# Editing a helical minibinder against a plant ubiquitinyl hydrolase

The target is ubiquitinyl hydrolase 1 from flowering plants (Mesangiospermae), possibly a single domain of the protein.

Target sequence: MLCFLLLQFRALADQIFRNPDYHKHVRKAVVKQLKEFRKHYEGYVPMEYKVYLKKMKRSGEWGDHVTLQAAADRFAAKICLLTSFRDTCLVEIVPRDATPTRELWLSFWCEVHYNSLYAVEDLPTRKTKKKHWLF

Its site combines strands, which present Leu82, Leu90, Glu92, Trp105 and Ser107, with loops carrying Ser84, Thr88, Cys89, Trp109 and Glu111. A 67-residue minibinder meets this surface with helices 1 and 2.

Starting binder: QSEFERFEEAMMADAIEAFKRALRNGMSKEEAVRRVSELFRAVKRYRRQGDLEGARRAFRRFLEAVQ

Backbone model:
Amino acid sequence: MLCFLLLQFRALADQIFRNPDYHKHVRKAVVKQLKEFRKHYEGYVPMEYKVYLKKMKRSGEWGDHVTLQAAADRFAAKICLLTSFRDTCLVEIVPRDATPTRELWLSFWCEVHYNSLYAVEDLPTRKTKKKHWLF
Amino acid sequence: QSEFERFEEAMMADAIEAFKRALRNGMSKEEAVRRVSELFRAVKRYRRQGDLEGARRAFRRFLEAVQ
């Protein structure tokens, strides 16, 4: 499941530049978008925004749904995500303020073994434990 | 990385291309989404069972249906 999230910026770079080695450039562009347009994203970030930005600048940090939206906005791209995480496989992410000039295709295989990671029945109920749903 | 995980990674890459090809060949978006969704549900079920060959059969049937 998390393997694809580790590759998000490489997958974006491959789609945008036809070269996954541009992942650092894509990460920088996404973080710049998040910084410049904070009001658009801060409501979806579950921690202090400056902490999130600092975290996301780090090489190797996992992308998430917020970084996908920021990538769509920054590159004026529609992102089509095929995922096992939902009952219907297609998630479409469109730019907030621009007409898409291109269409990017990503896959995200969400391993349902989150049950084993959460082990909810094996742990005292907390919030949970779930330790985190994927947001 | 397990053999099942390797299969899943390869399947995801191929499923994206097969989905795009099905649309180009005239399959409706709704039908293509339904078929990929069914494939993903089946593979998740076979993964829970540890049945890699079942997952491979499901993927093969999907590819045949959308070619």

All structures here are computer models, and every effect on binding is predicted from them rather than measured. Each mutant is compared with the parent sequence, meaning the best design so far.

## The Cys89 loop and the Leu82 patch

Given Ser37→Glu, the mutant is expected to bind about as well as the parent sequence. On helix 2, Ser37 hydrogen-bonds to the backbone of target Cys89. Glutamate gives up that bond and rests against Cys89 instead, perhaps an even trade. Ser37 stays.

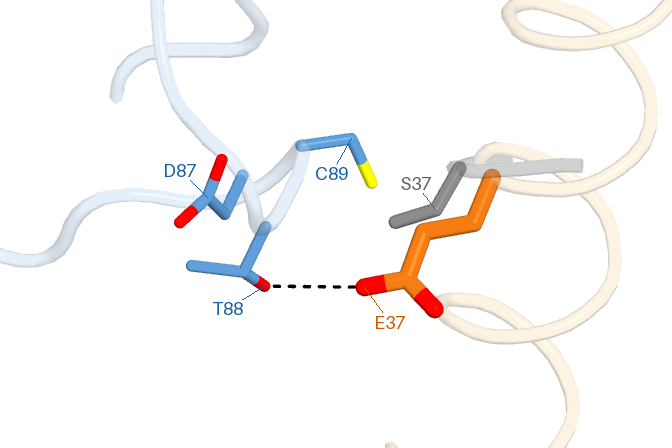
Ser37→Glu beside target Asp87, Thr88 and Cys89, with the old side chain gray, the new one orange and target residues blue. Dashes in these pictures mark polar contacts in a single prediction; the text goes by what most predictions agree on, which may be fewer bonds.

Val36→Ile with Arg47→Lys is likely a setback. On helix 2 of the parent sequence, Val36 touches target Cys89, while Arg47 lies against His113 and forms a salt bridge with Glu111. The mutant has no reliable docked position, so its contacts are unknown. Either isoleucine's extra bulk or lysine's shorter reach could be responsible, and neither edit is kept.

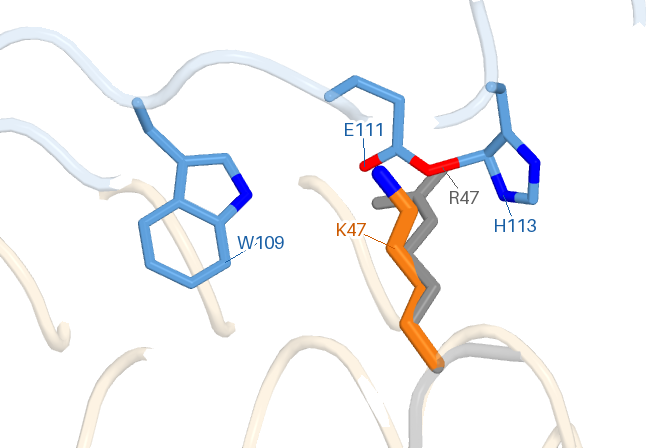
Arg47→Lys near target Trp109, Glu111 and His113, with the mutant laid onto the earlier pose.

Next is Ala15→Arg, which is predicted to hurt binding badly. Ala15, on helix 1, only grazes target Leu82, and with arginine the binder cannot be placed confidently. A long, charged side chain plausibly fits poorly beside this hydrophobic residue. Alanine stays.

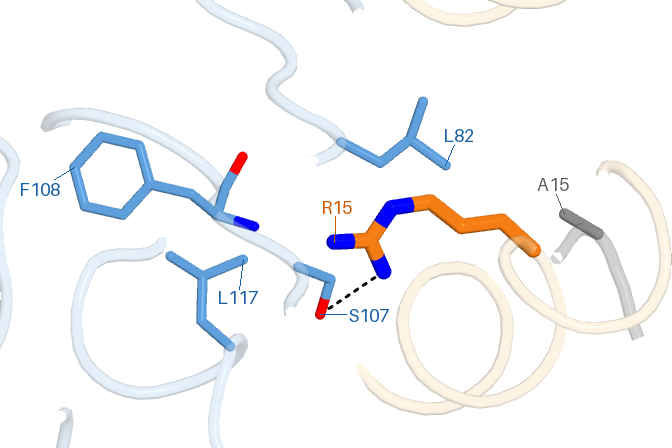
Ala15→Arg with target Leu82, Ser107, Phe108 and Leu117.

## The Trp109 end of the site

Should Arg48→Lys be made, recognition of the target is expected to continue much as before. Neither side chain makes a lasting target contact from this spot on helix 2. Elsewhere, binder Glu8 gains contact with target Val112, and binder Arg47 loses both its Glu111 salt bridge and its His113 contact, suggesting some tolerance at this edge. The edit is not adopted.

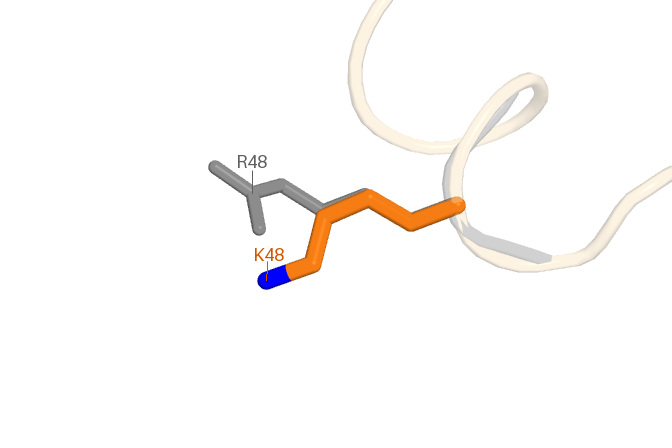
Arg48→Lys, with the old binder laid onto the new pose and no target residue near enough to draw.

Introduce Glu8→Asp and the models show no real shift in binding. From helix 1, the shorter acid still lies against target Trp109 and hydrogen-bonds to it, which probably explains the tie. Binder Arg47 loses touch with target His113 at no apparent cost. The parent sequence is unchanged.

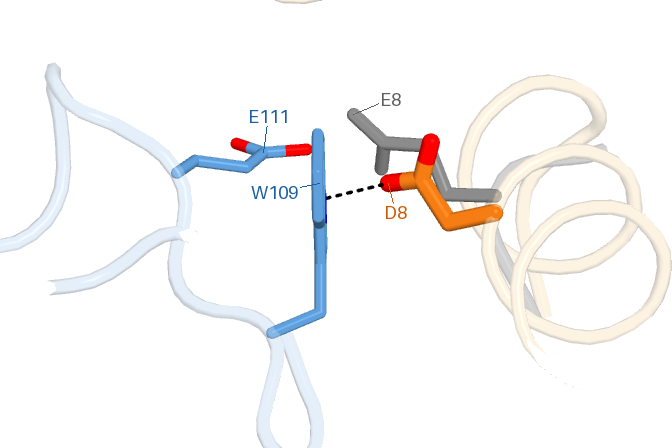
Glu8→Asp beside target Trp109 and Glu111.

Given Glu8→Tyr and Ile16→Val, the mutant is expected to surpass the parent sequence. Tyr8 trades the hydrogen bond to target Trp109 for one to Glu111 and packs against both residues. An aromatic ring suits a tryptophan neighbor, and a hydroxyl suits a carboxylate.

Further along helix 1, the smaller Val16 keeps target Leu82 and Trp105 but no longer reaches Leu106 or Ser107. Binder Lys44 gains packing on target Ser84, while Arg47 leaves target His113. This mutant alone cannot divide the credit, and both edits enter the parent sequence.

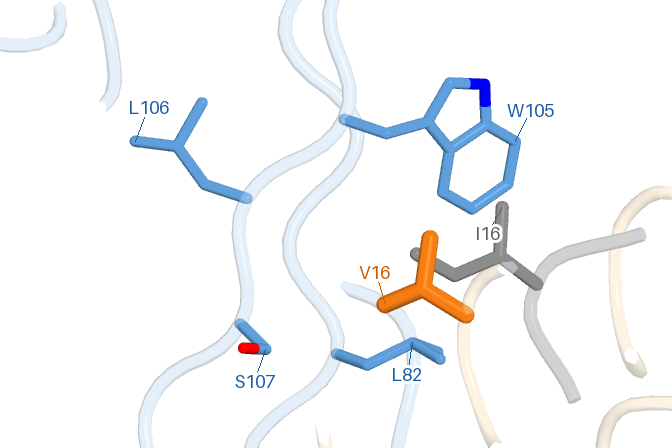
Ile16→Val with target Leu82, Trp105, Leu106 and Ser107.

## Helix packing and the aromatic contacts

Ala32→Ile is likely an improvement. Neither residue holds a steady contact with the target, yet binder Val36 and Phe40, also on helix 2, now reach target Leu82. The larger hydrophobic side chain may act indirectly, adjusting how the helix sits. Ile32 is carried forward.

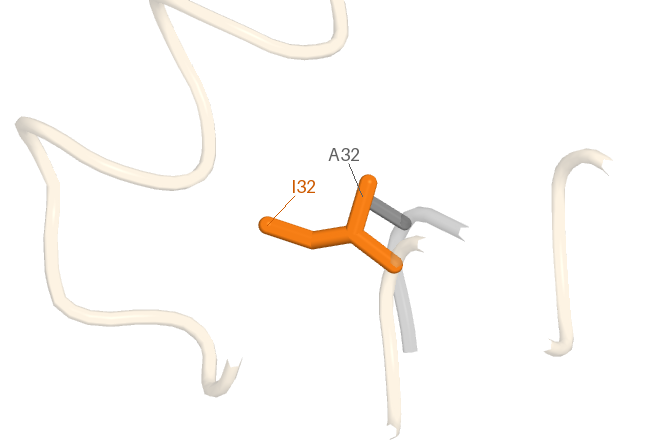
Ala32→Ile, with no target residue close enough to draw.

Consider Ala15→Lys with Phe19→Tyr. The pair is predicted to weaken binding greatly, and no dependable complex emerges. In the parent sequence, Ala15 brushes target Leu82, and Phe19 lies against Leu82 and Trp105. Both edits add polarity to a hydrophobic patch, so either could be at fault. Both are dropped.

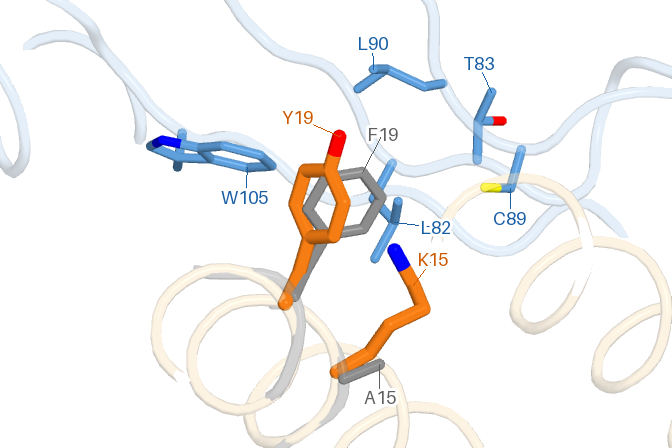
Phe19→Tyr and Ala15→Lys near target Leu82, Cys89, Leu90 and Trp105, with the mutant laid onto the earlier pose.

Should Tyr8→Glu be made, recognition is expected to deteriorate. Glutamate recovers the hydrogen bond to target Trp109, but replaces tyrosine's packing and hydrogen bond at Glu111 with two negative charges close together. Binder Phe40's added contact with target Ser84 does not appear to compensate. This reversal isolates position 8 and supports a real contribution from tyrosine, which stays.

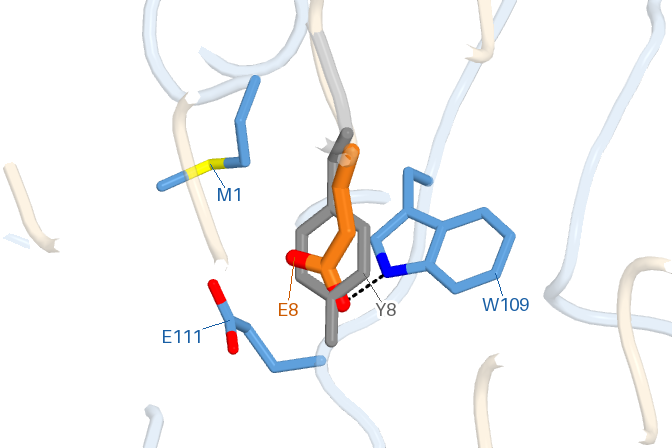
Tyr8→Glu with target Met1, Trp109 and Glu111, the old binder laid onto the new pose.

Introduce Tyr8→Phe with Arg47→Asn and the result is a steep decline in predicted binding. Phe8 still meets target Trp109 but has no hydroxyl for Glu111, and the short, neutral Asn47 cannot replace the salt bridge. Binder Val36 and Phe40 also leave target Leu82. Losing both links to Glu111 is a plausible cause, though the edits cannot be weighed separately. Neither is kept.

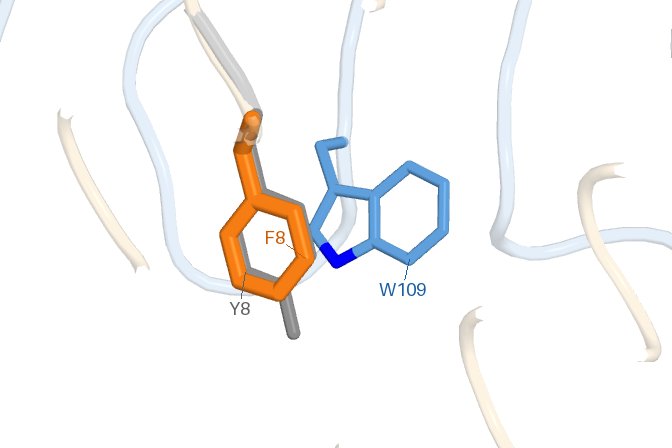
Tyr8→Phe beside target Trp109, with the old binder laid onto the new pose.

## Around Leu90 and Trp105

Given Val33→Ser and Ser37→Asn, the mutant is expected to fall short of the parent sequence. On helix 2, Val33 packs against target Leu90, whereas serine only skims Leu90 and Cys89. Asn37 keeps the backbone hydrogen bond to Cys89 and adds packing there.

Binder Phe19 and Lys29 gain target Leu90 and Phe40 gains Ser84, while Val36 loses Leu82. The weakened hydrophobic contact at position 33 is a reasonable suspect, but it is not isolated. The pair is set aside.

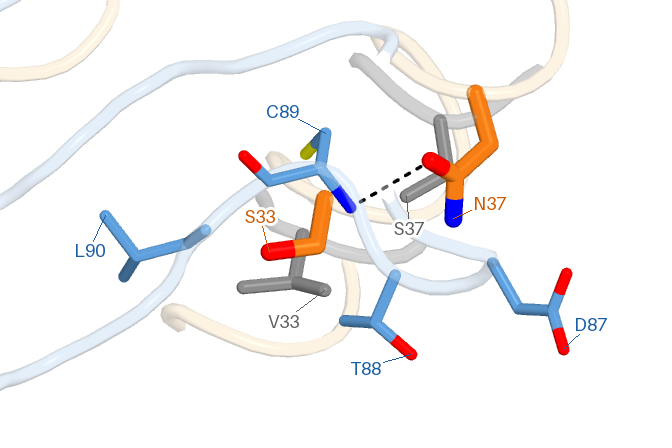
Ser37→Asn and Val33→Ser with target Asp87, Thr88, Cys89 and Leu90.

Ala15→Leu with Ser37→Gln is likely a step backward. Leu15 makes fuller contact with target Leu82, but binder Val36 and Phe40 lose theirs. Gln37 rests on target Cys89 and shifts the backbone hydrogen bond from Cys89 to Asp87. Binder Lys29 gains target Leu90, and Phe40 replaces Lys44 in packing against target Ser84. The longer side chains may nudge helix 2 into a poorer fit, and neither is retained.

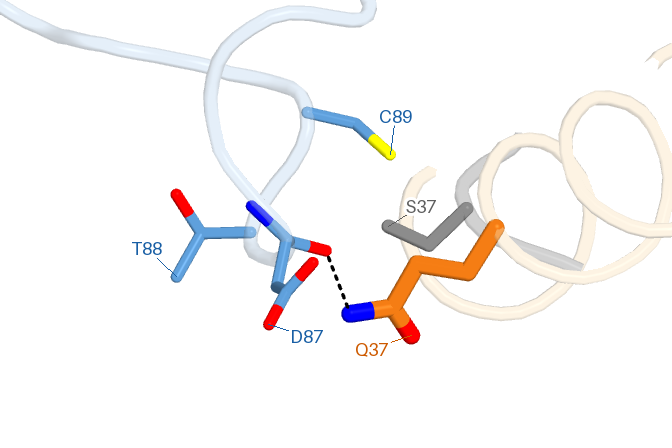
Ser37→Gln beside target Asp87, Thr88 and Cys89.

Take Met11→Glu with Phe19→His. Together they are predicted to damage binding severely, leaving the binder's placement uncertain. In the parent sequence, these helix 1 residues cover hydrophobic surface, Met11 at target Trp109 and Phe19 at Leu82 and Trp105. An acid and a smaller polar ring are probably poor substitutes, though their shares of the loss are unknown. Both edits are discarded.

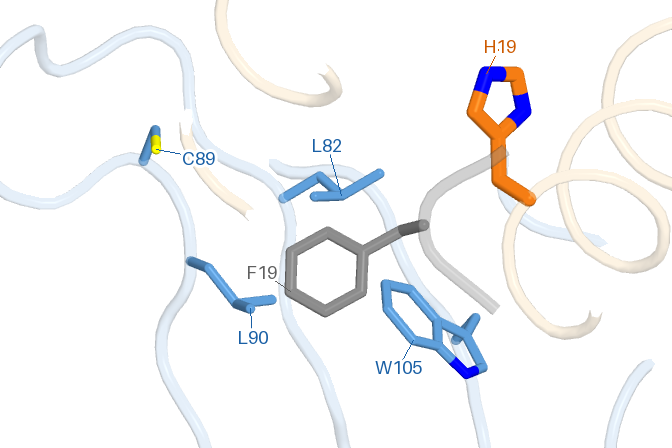
Phe19→His with target Leu82, Cys89, Leu90 and Trp105.

Should Phe19→Tyr be made alone, recognition is expected to deteriorate sharply. The ring keeps target Trp105 but exchanges Leu82 for Leu90. The added hydroxyl gains no hydrogen bond to the target and may push the ring out of its hydrophobic seat. This edit would be enough to account for the earlier loss alongside Ala15→Lys, although that does not clear lysine. Phe19 stays.

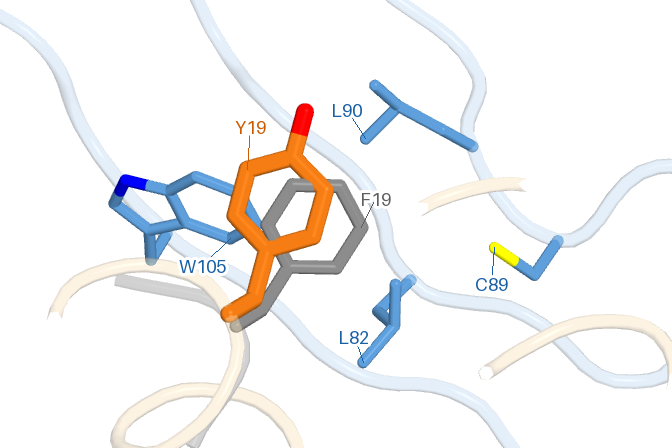
Phe19→Tyr with target Leu82, Cys89, Leu90 and Trp105.

Introduce Lys29→Tyr and the models give a large drop in binding, with no trustworthy pose. On helix 2, Lys29 forms a salt bridge with target Glu92 despite lying near the like-charged Lys78. Tyrosine removes that repulsion, but the lost salt bridge or the bulky ring seems to matter more. Lysine is retained.

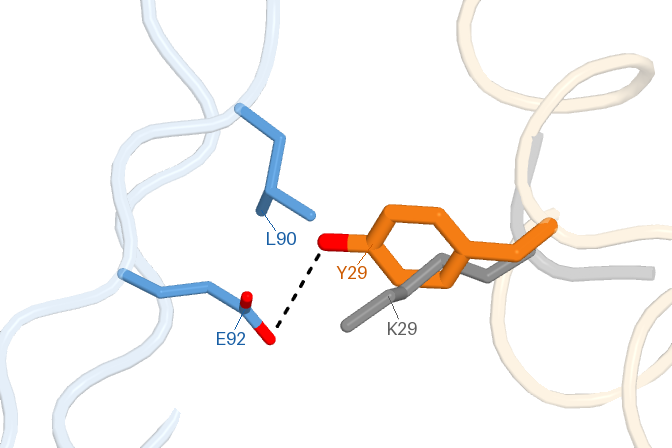
Lys29→Tyr near target Leu90 and Glu92.

## The central strands and neighboring loop

Given Val16→Ile and Ser37→Asn, the mutant is expected to outperform the parent sequence. Restored Ile16 keeps target Leu82 and Trp105 and reaches Ser107 again. Asn37 preserves the bond to the Cys89 backbone, packs on that residue and adds a hydrogen bond to Thr88, a good use of an amide that can both donate and accept.

Binder Lys29 gains target Leu90, Val33 gains Cys89 and Phe40 gains Ser84, while Val36 loses Leu82. Asn37 also appeared in a weaker mutant with Ser33, so its value may depend on its neighbors, or Ile16 may supply the gain. Both edits are carried forward.

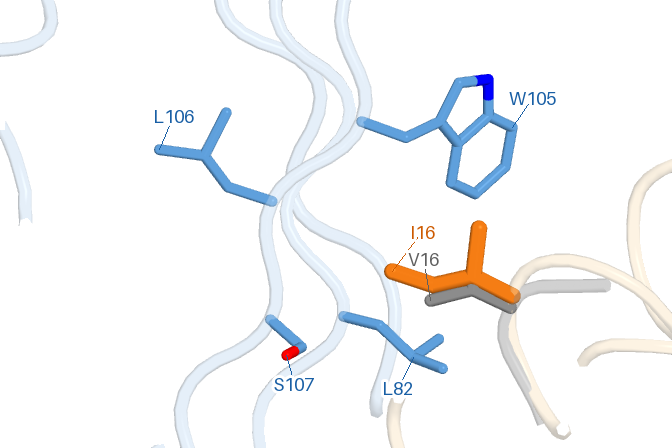
Val16→Ile with target Leu82, Trp105, Leu106 and Ser107.

Val33→Met with Phe40→Gln is likely a major setback. In the parent sequence, Val33 fits against target Cys89 and Leu90, and Phe40 spans Leu82, Thr83, Ser84, Cys89 and Trp109. The mutant cannot be docked with confidence. Replacing such a central ring with a flexible amide could well be costly, but the longer methionine may also interfere. Neither is adopted.

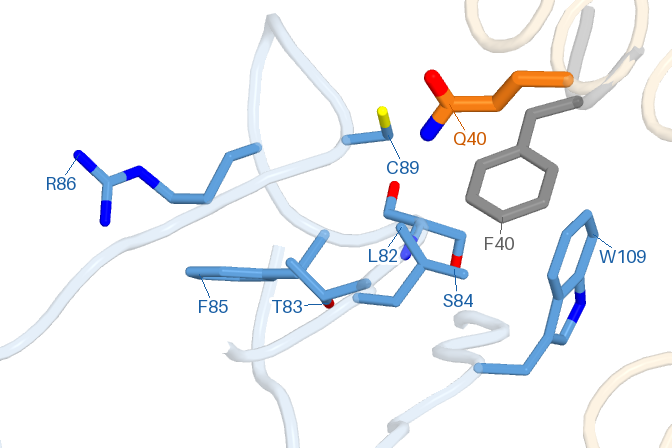
Phe40→Gln near target Leu82, Thr83, Ser84, Cys89 and Trp109, with the mutant laid onto the earlier pose.

Now consider Ala15→Leu with Ile16→Met. The pair is predicted to hurt binding greatly. Leu15 presses against target Leu82, while Met16 leaves it, keeping Trp105 and Ser107 and adding Leu106. Binder Phe40 also loses Leu82, Asn37 loses its packing on target Cys89, and binder Glu9 picks up target Phe4. Both Leu15 mutants separate Phe40 from Leu82, which hints at crowding, though each carries a second edit. The parent sequence stands.

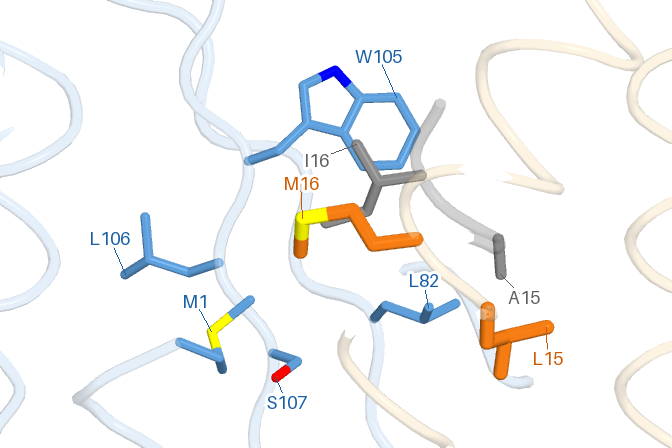
Ile16→Met and Ala15→Leu with target Met1, Leu82, Trp105, Leu106 and Ser107.

## What the target wants from a binder

The best design overall carries Glu8→Tyr, Ala32→Ile and Ser37→Asn, with position 16 back at isoleucine. It is predicted to bind far better than the starting binder, through a confidently modelled interface.

Final binder: QSEFERFYEAMMADAIEAFKRALRNGMSKEEIVRRVNELFRAVKRYRRQGDLEGARRAFRRFLEAVQ

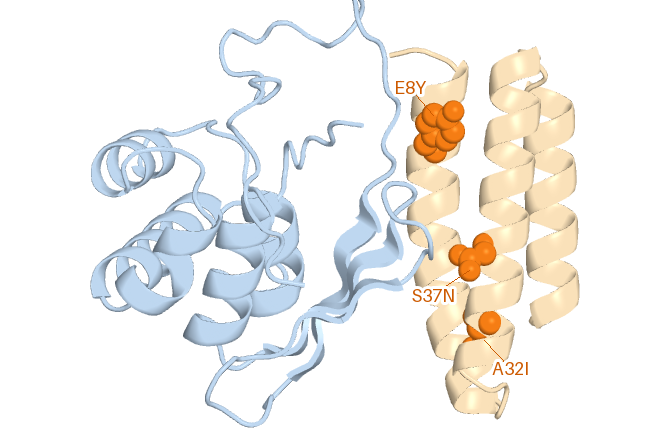
The whole final complex, with the target pale blue, the binder pale orange and side chains that differ from the start as orange spheres.

The predictions favor a closely fitted hydrophobic center. Binder Ile16 and Phe19 cover target Leu82 and Trp105, Val33 and Val36 meet the Cys89–Leu90 stretch, and Phe40 bridges Leu82 and Trp109. Binder Met11, Met12 and Val43 also pack around Trp109, and Ile32 appears to help from outside the interface.

Around that center, the models favor matched polar partners: binder Tyr8 and Arg47 for target Glu111, Lys29 for Glu92, and Asn37 for Thr88 and the Cys89 backbone. Single edits support Tyr8 and Lys29, whereas the evidence for Asn37 and Arg47 is less direct.

The clearest things to avoid are arginine at position 15, tyrosine at 19 or 29, and a return to an acid at 8. Paired edits also caution against other large residues at 15 and polar replacements at 11, 19, 33 or 40. Extra contacts alone do not ensure better predicted binding, especially when they displace the packing around target Leu82.